Designing a minibinder against Csm2

The target is Csm2, a bacterial CRISPR system protein, and the binder is a helical miniprotein of 71 residues.

Target sequence: MSYQSSPRPQYQGNRPTGQSSQSNEPPVINDETLKKIVVDGNAELIVQEADRIGKLLVQGGDSDKLSTSQIRAIFGEVRKIQGQIAIPEHTGNPETVQKIKERAFRRLHLLIPKMKYRVAKEKEKPGIKNLVKVLVPALEQVFASGVDKSEKEKRFGYFVEFFEAILAYHRAYGGK

Starting design: QYDEEFFSEEDEEFFEDFAEVLEDLAERYGEDFEKLISMFAKLLEDGEDGYDPYFYEDFQEKLEEIIKSNQ

Modelled complex:
């Protein structure tokens, strides 16, 4: 992928002024594997990829690697959202329960731009970037076009299993 | 103990305001909230080199332009 960055023309005439519109770095996990994890709930791939990613997240110097506290902070928000989505329908007024679940899915969806923004601000911290390169495309499977609420709940469940496994392997490989 | 948050307090406050703006835009233009989140996430698609310090001053105007162009 080539980058073209000239903001003003040089005397080279009609030189194109386009610029790279996408990241040049390879993905941490490909879309086919993510679909098997988040859409299909493939238990073997959940474990295998969480193992590999957990190891990746502890690599680098102390200032570069992702701490357990940072992963737990974002996972804690995910678990809070999960609790709101899992509210039993018979708990109260059906309209109130529906609104709580709707807001919970909205908060989950908003994590995508929040994480992209975090990476844009801290692009020199490889651990955070690598985690986001997993979580964003995984959440995009949850919110893929045409997915109804029941399917979103199923995919979110698999997403949580995957994320929890990543956290566990990160600790196992010496994350602090 | 130590404060090792994933999102800063400043970012949390911004995204709280952001969610309110998206809710207002969705109501005013009859748009789906999920669609607006996806449109905004695409504005951040260039993540590596896509940081724009002025983006958050103009994001509502940019989103409104995109919404209007899709109608």
């Amino acid at each position: 992928m080539s980058y073209q960055s000239s903001p003003r023309p040089q005397y080279q005439g009609n030189r194109p002024t386009g610029q790279s519109s996408q990241s040049n770095e390879p993905p941490v996990i490909n879309d086919e594997t993510l679909k098997k994890i988040v859409v299909d709930g493939n238990a073997e791939l959940i474990v295998q990829e969480a193992d590999r990613i957990g190891k990746l997240l502890v690599q680098g110097g102390d200032s570069d690697k992702l701490s357990t506290s940072q992963i737990r902070a974002i996972f804690g928000e995910v678990r809070k959202i999960q609790g709101q989505i899992a509210i039993p329908e018979h708990t109260g007024n059906p309209e109130t329960v529906q609104k709580i679940k709707e807001r919970a899915f909205r908060r989950l969806h908003l994590l995508i731009p929040k994480m992209k923004y975090r990476v844009a601000k801290e692009k020199e911290k490889p651990g955070i970037k690598n985690l986001v390169k997993v979580l964003v495309p995984a959440l995009e499977q949850v919110f893929a076009s045409g997915v109804d609420k029941s399917e979103k709940e199923k995919r979110f469940g698999y997403f949580v299993e995957f994320f929890e496994a990543i956290l566990a392997y990160h600790r196992a490989y010496g994350g602090k | 103990q130590y404060d090792e948050e994933f999102f800063s307090e400043e970012d949390e406050e911004f995204f709280e305001d952001f969610a309110e703006v998206l809710e207002d835009l969705a109501e005013r233009y009859g748009e789906d909230f999920e669609k607006l989140i996806s449109m905004f996430a695409k504005l951040l698609e260039d993540g590596e080199d896509g940081y724009d310090p002025y983006f958050y001053e103009d994001f509502q105007e940019k989103l409104e332009e995109i919404i209007k162009s899709n109608q």

Every structure here is predicted, and every judgement of binding is computed from those structures rather than measured.

In the binder's opening loop, F6 and F7 lie against a patch that includes target I74, L111, M115 and I128. The first helix sets F15 against target P113, K114 and Y117, while its acidic side chains pair with target K121, K114 and R106. The second helix runs past target H109, L110, P113 and K116. All replacements are made in the binder.

1. Where F to D at position 7 and F to Y at position 15 are made, predicted affinity falls sharply. F7 had rested on target I74, L111 and M115, a greasy surface that should suit a carboxylate poorly. The variant cannot be placed reliably on the target, however, so neither replacement can be singled out.

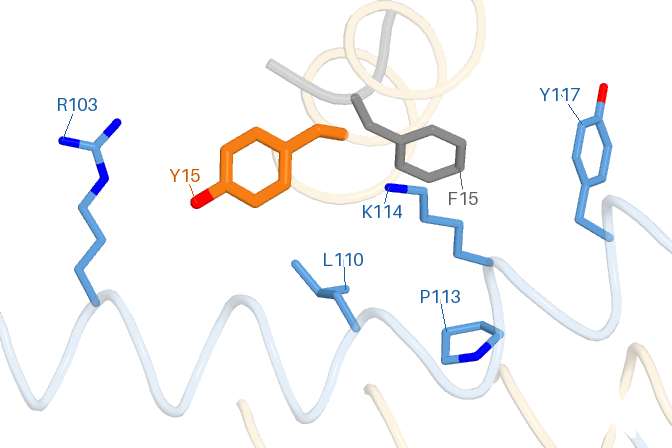
F to Y at position 15 near target P113, K114 and Y117, with the old side chain gray, the new one orange and target residues blue. Each close-up shows one of several predicted models, with close polar atoms joined by dashes; the discussion ignores those that don't recur across predictions.

2. Against the starting design, F to G at position 33 with F to A at position 40 likely ties on predicted binding. The rings' contacts with target R106 and P113 disappear, but the binder shifts, bringing its F14 onto target Y117 and its F18 onto target P113. These contacts may compensate. The starting design stays.

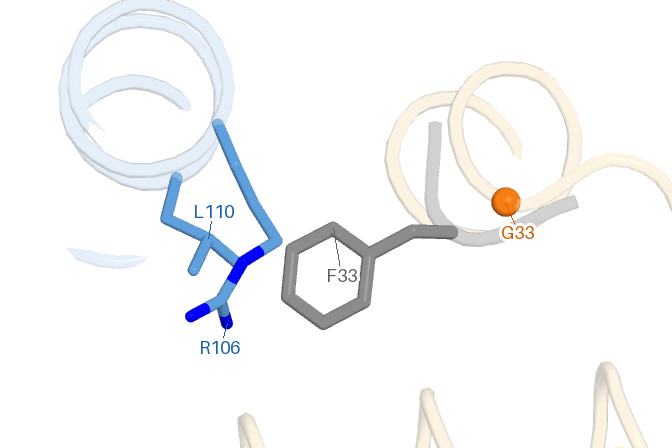
F to G at position 33, with target R106 and L110.

3. For A to E at position 19 with L to I at position 44, the prediction is improved binding. A19 only grazed target L110, whereas E19 lies against it and forms a salt bridge with target R106. I44 keeps the leucine's contacts with target P113 and K116 and adds Y117. Charge pairing, broader packing or both may contribute, and both replacements are carried forward.

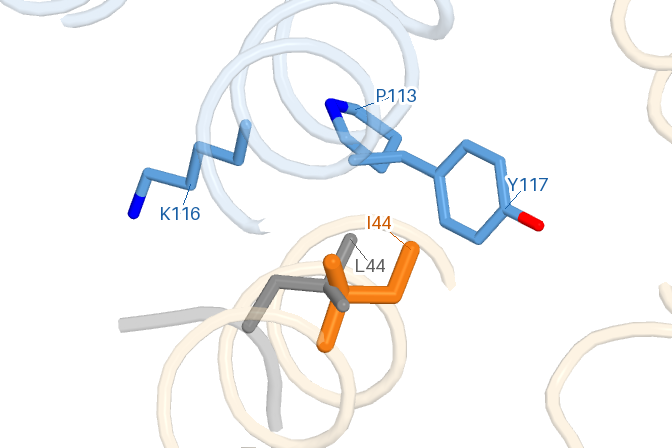
L to I at position 44, with target P113, K116 and Y117.

4. Introduced into the best design so far, E to K at position 4 and F to Q at position 6 produce a large loss in predicted binding. K4 only brushes target Q70, and Q6 gives up the ring's hold on target Q70, I74, I128 and L131. Neighbouring F7 also leaves its hydrophobic partners, suggesting that the loop's two rings seat together.

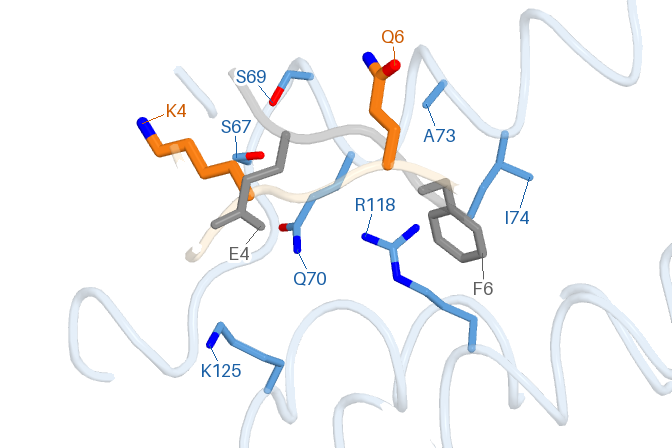
F to Q at position 6 and E to K at position 4, with target S67, Q70, I74 and R118.

5. Where F to W at position 33 and F to L at position 55 are made, predicted affinity is preserved. W33 leans on target R106 as F33 did, so the larger ring seems to add little. Position 55 has no lasting contact in either form. Neither replacement is kept.

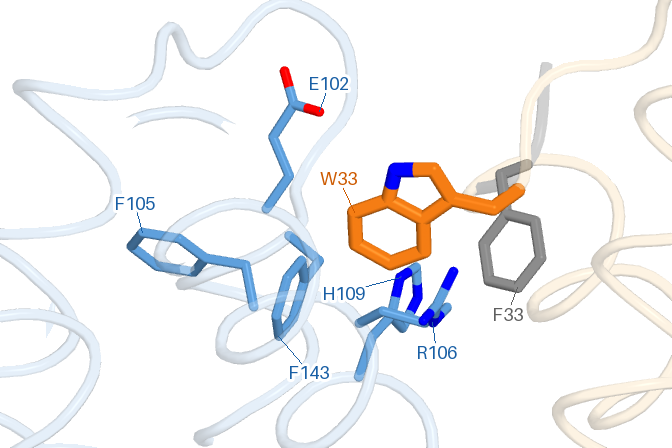
F to W at position 33, with target F105, R106 and H109.

6. Against the best design so far, A to T at position 41 likely wins on predicted binding. The alanine touched target P113, while the threonine meets target K116. Binder E45 also settles against that lysine, despite nearing the like charge of target E140. Closer packing around the lysine's long side chain plausibly explains the gain, and T41 is kept.

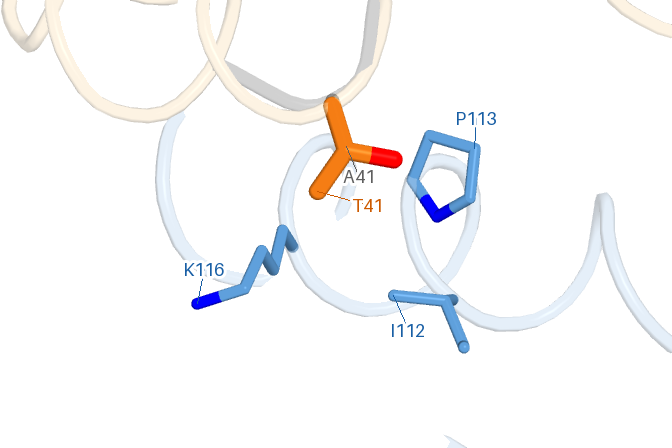
A to T at position 41, with target I112, P113 and K116.

7. For F to L at position 15 with F to W at position 33, the prediction is weakened binding. F15 spanned target P113, K114 and Y117, but L15 reaches only K114, and binder E23 loses its salt bridge to target R106. Since W33 was tolerated in round 5, the missing ring at position 15 is the likelier cause.

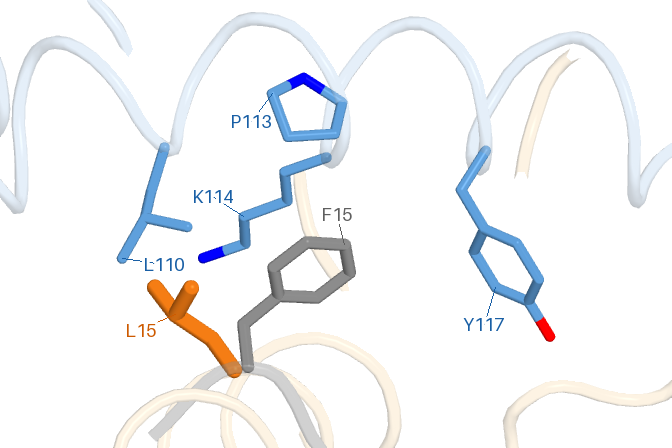
F to L at position 15, with target P113, K114 and Y117.

8. Introduced into the best design so far, F to E at position 15 and F to W at position 40 produce a large loss in modelled binding. E15 trades the ring's packing for a salt bridge with target K114 and sits near target E77, which should repel it. W40 adds contact with target L110, but binder F6 and F7 both lose contacts as the binder moves.

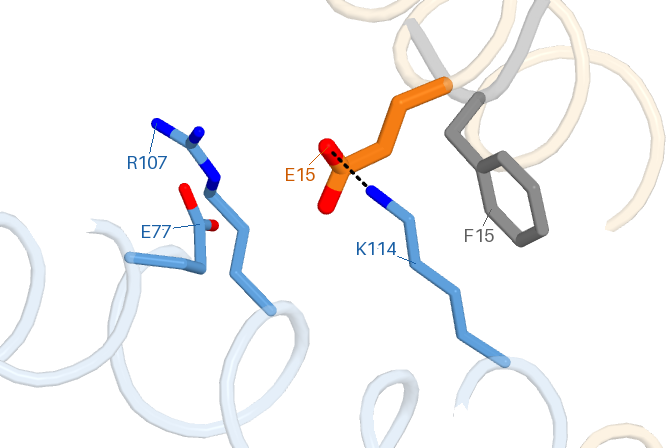
F to E at position 15, with the old binder laid onto the new pose and target E77, R107 and K114 drawn.

9. Where I to V at position 37 and E to Y at position 45 are made, predicted affinity drops. V37 still touches target H109, L110 and P113, though with less bulk. Y45 stays against target K116 but cannot form the glutamate's salt bridge. Either looser packing or the lost charge pair could be responsible.

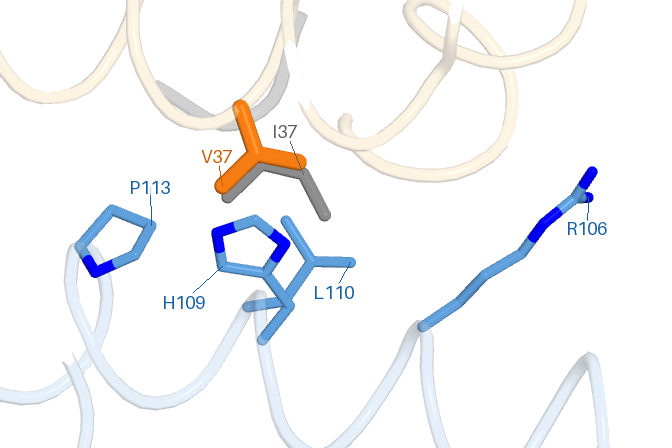
I to V at position 37, with target H109, L110 and P113.

10. Against the best design so far, F to W at position 15 with D to M at position 46 likely loses heavily on predicted binding. W15 keeps the same partners, and position 46 makes no stable contact before or after. Binder F7, however, leaves target M115 and R118, so the bulkier ring may fit only by displacing the binder.

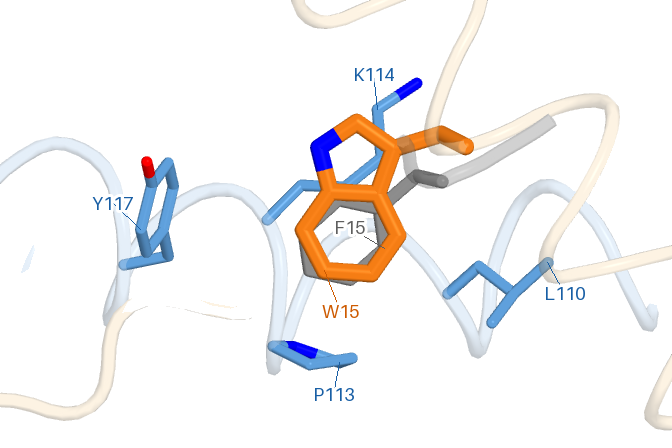
F to W at position 15, with target L110, P113, K114 and Y117.

11. For D to E at position 3 with D to Y at position 11, the prediction is much weaker binding. Position 3 loses only a glancing touch on target S69. Y11 lies against target Y117 and R118 and hydrogen bonds to the target backbone, but D11's salt bridge with target K121 is gone. That charge pair may be worth more than the new contacts.

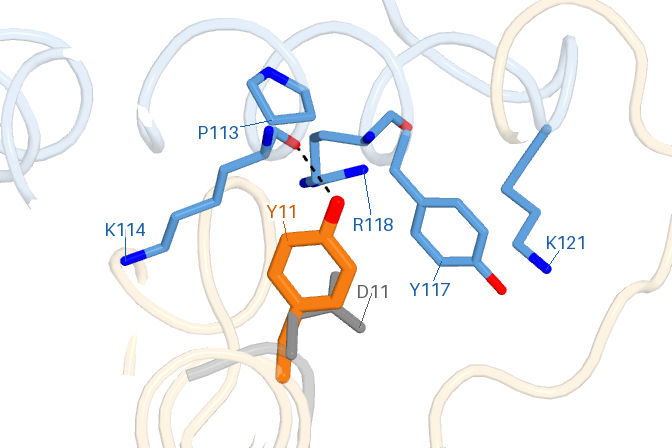
D to Y at position 11, with target K114, Y117, R118 and K121.

12. Introduced into the best design so far, Y to A at position 51 and Y to L at position 54 produce no net change in predicted binding. A51 lets go of target A120 and K121, and position 54 exchanges contact with target S5 for a faint one with Y117. Both tyrosines appear dispensable, but the variant is not adopted.

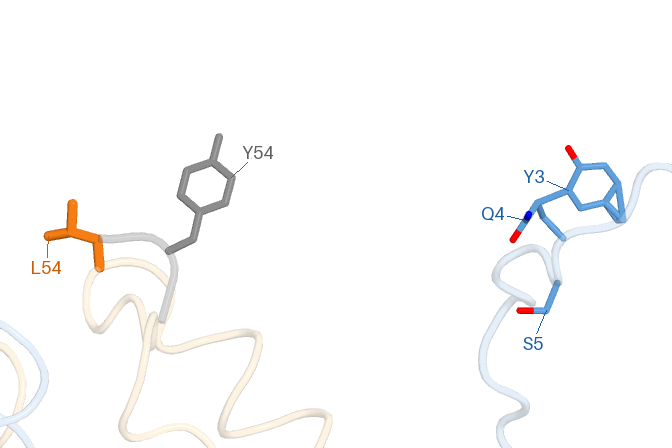
Y to L at position 54, with target Y3, Q4 and S5.

13. Where E to Q at position 34 and Y to A at position 51 are made, predicted affinity climbs. Q34 stays on target H109 and swaps a salt bridge with target K152 for a hydrogen bond. Its amide also bonds to the backbone of target F143, offering a donor that a carboxylate lacks. Since A51 was part of a tie in round 12, Q34 is the likelier source of the gain. Both are carried forward.

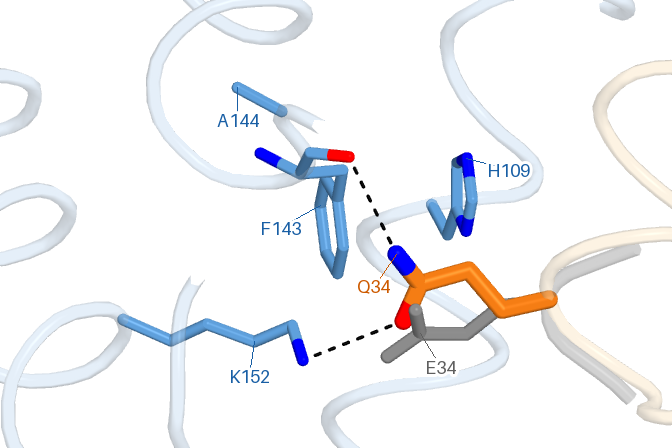
E to Q at position 34, with target H109, F143, A144 and K152.

14. Against the best design so far, F to L at position 6 likely loses on predicted binding by a wide margin. Leucine keeps target Q70 and I74 but no longer reaches I128 or L131, and binder F7 comes away from target I74 and L111. This lone replacement suggests that the site needs the ring's size and shape as well as its hydrophobicity.

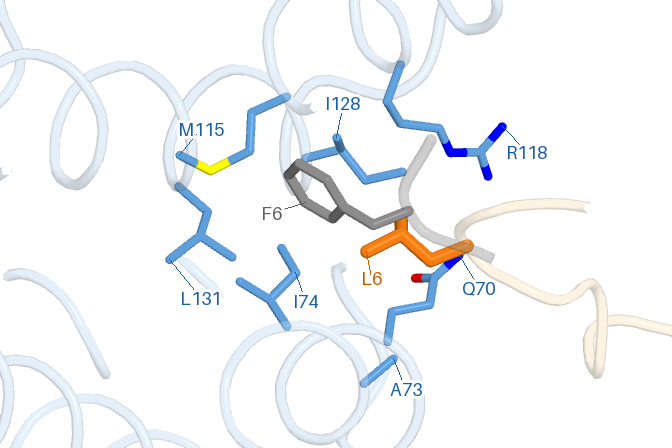
F to L at position 6, with target Q70, I74, I128 and L131.

15. For E to H at position 45, the prediction is greatly weakened binding. Histidine still touches target K116, but the salt bridge is lost, and binder I44 slips off target Y117. Pairing with the lysine apparently outweighs any repulsion the glutamate feels from target E140, which also fits round 9.

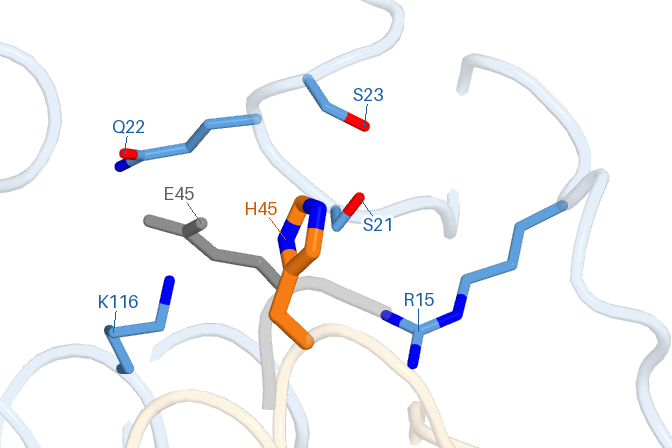
E to H at position 45, with target R15, Q22 and K116.

16. Introduced into the best design so far, F to L at position 6 and E to D at position 45 produce a large loss in predicted binding. L6 again falls short of target I128 and L131, while the shorter D45 keeps the salt bridge to target K116 without packing against it. L6 alone was very costly in round 14, so the aspartate's effect cannot be judged.

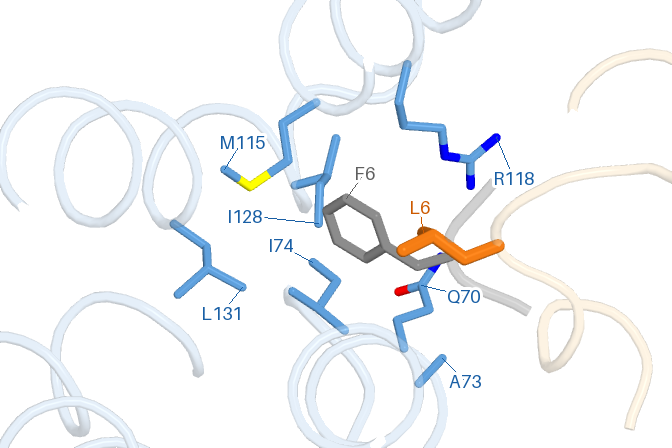
F to L at position 6, with target I74, R118, I128 and L131.

17. Where Y to N at position 2 and F to L at position 7 are made, predicted affinity declines. Y2 had only skimmed target S69. L7 retains target K114 and R118 and adds Y117, but abandons I74, L111 and M115. Leaving that hydrophobic patch is the more probable cause.

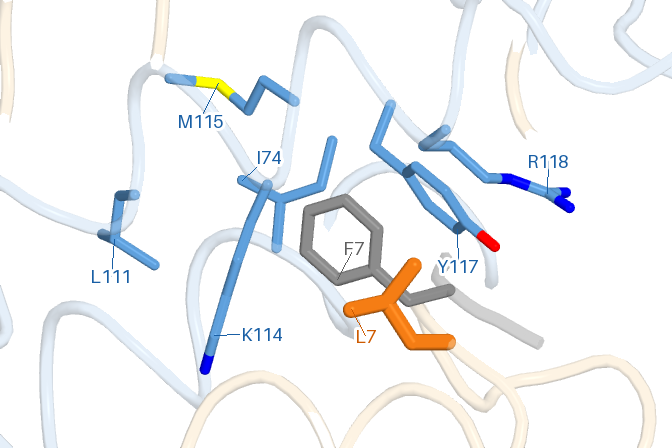
F to L at position 7, with target I74, L111, M115 and Y117.

The best design overall comes from round 13. It carries E19, Q34, T41, I44 and A51, has a confidently modelled interface, and is predicted to bind far better than the start.

Final design: QYDEEFFSEEDEEFFEDFEEVLEDLAERYGEDFQKLISMFTKLIEDGEDGADPYFYEDFQEKLEEIIKSNQ

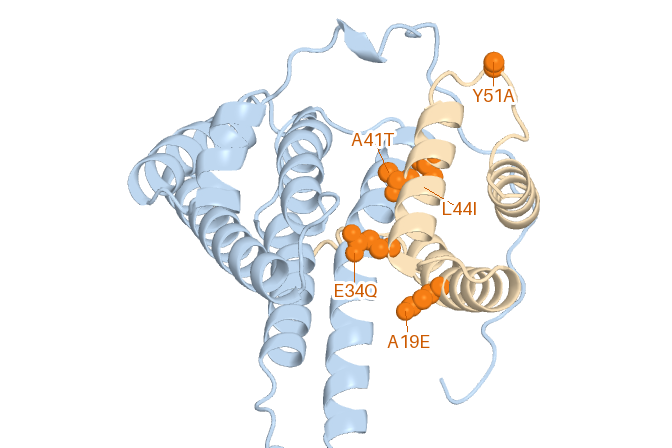
The final complex, with the target pale blue, the binder pale orange and side chains that differ from the start as orange spheres.

The predictions favor a binder anchored by phenylalanines: F6 reaching target I74, I128 and L131, F7 covering target I74, L111 and M115, and F15 spanning target P113, K114 and Y117. The evidence is cleanest at position 6, since the other two change only alongside a second replacement.

Around these rings, the predictions favor acids facing the target's basic residues, most clearly E45 at target K116, and probably D11 at target K121 and E19 among the target's arginines. Along the second helix they favor threonine at position 41 and, less certainly, isoleucines at 37 and 44 and a neutral amide at 34. Binder positions 33, 40, 51, 54 and 55 appear more forgiving. The changes to avoid are shrinking, enlarging or adding polarity to the anchoring rings, and giving up the negative charge at position 45 or 11.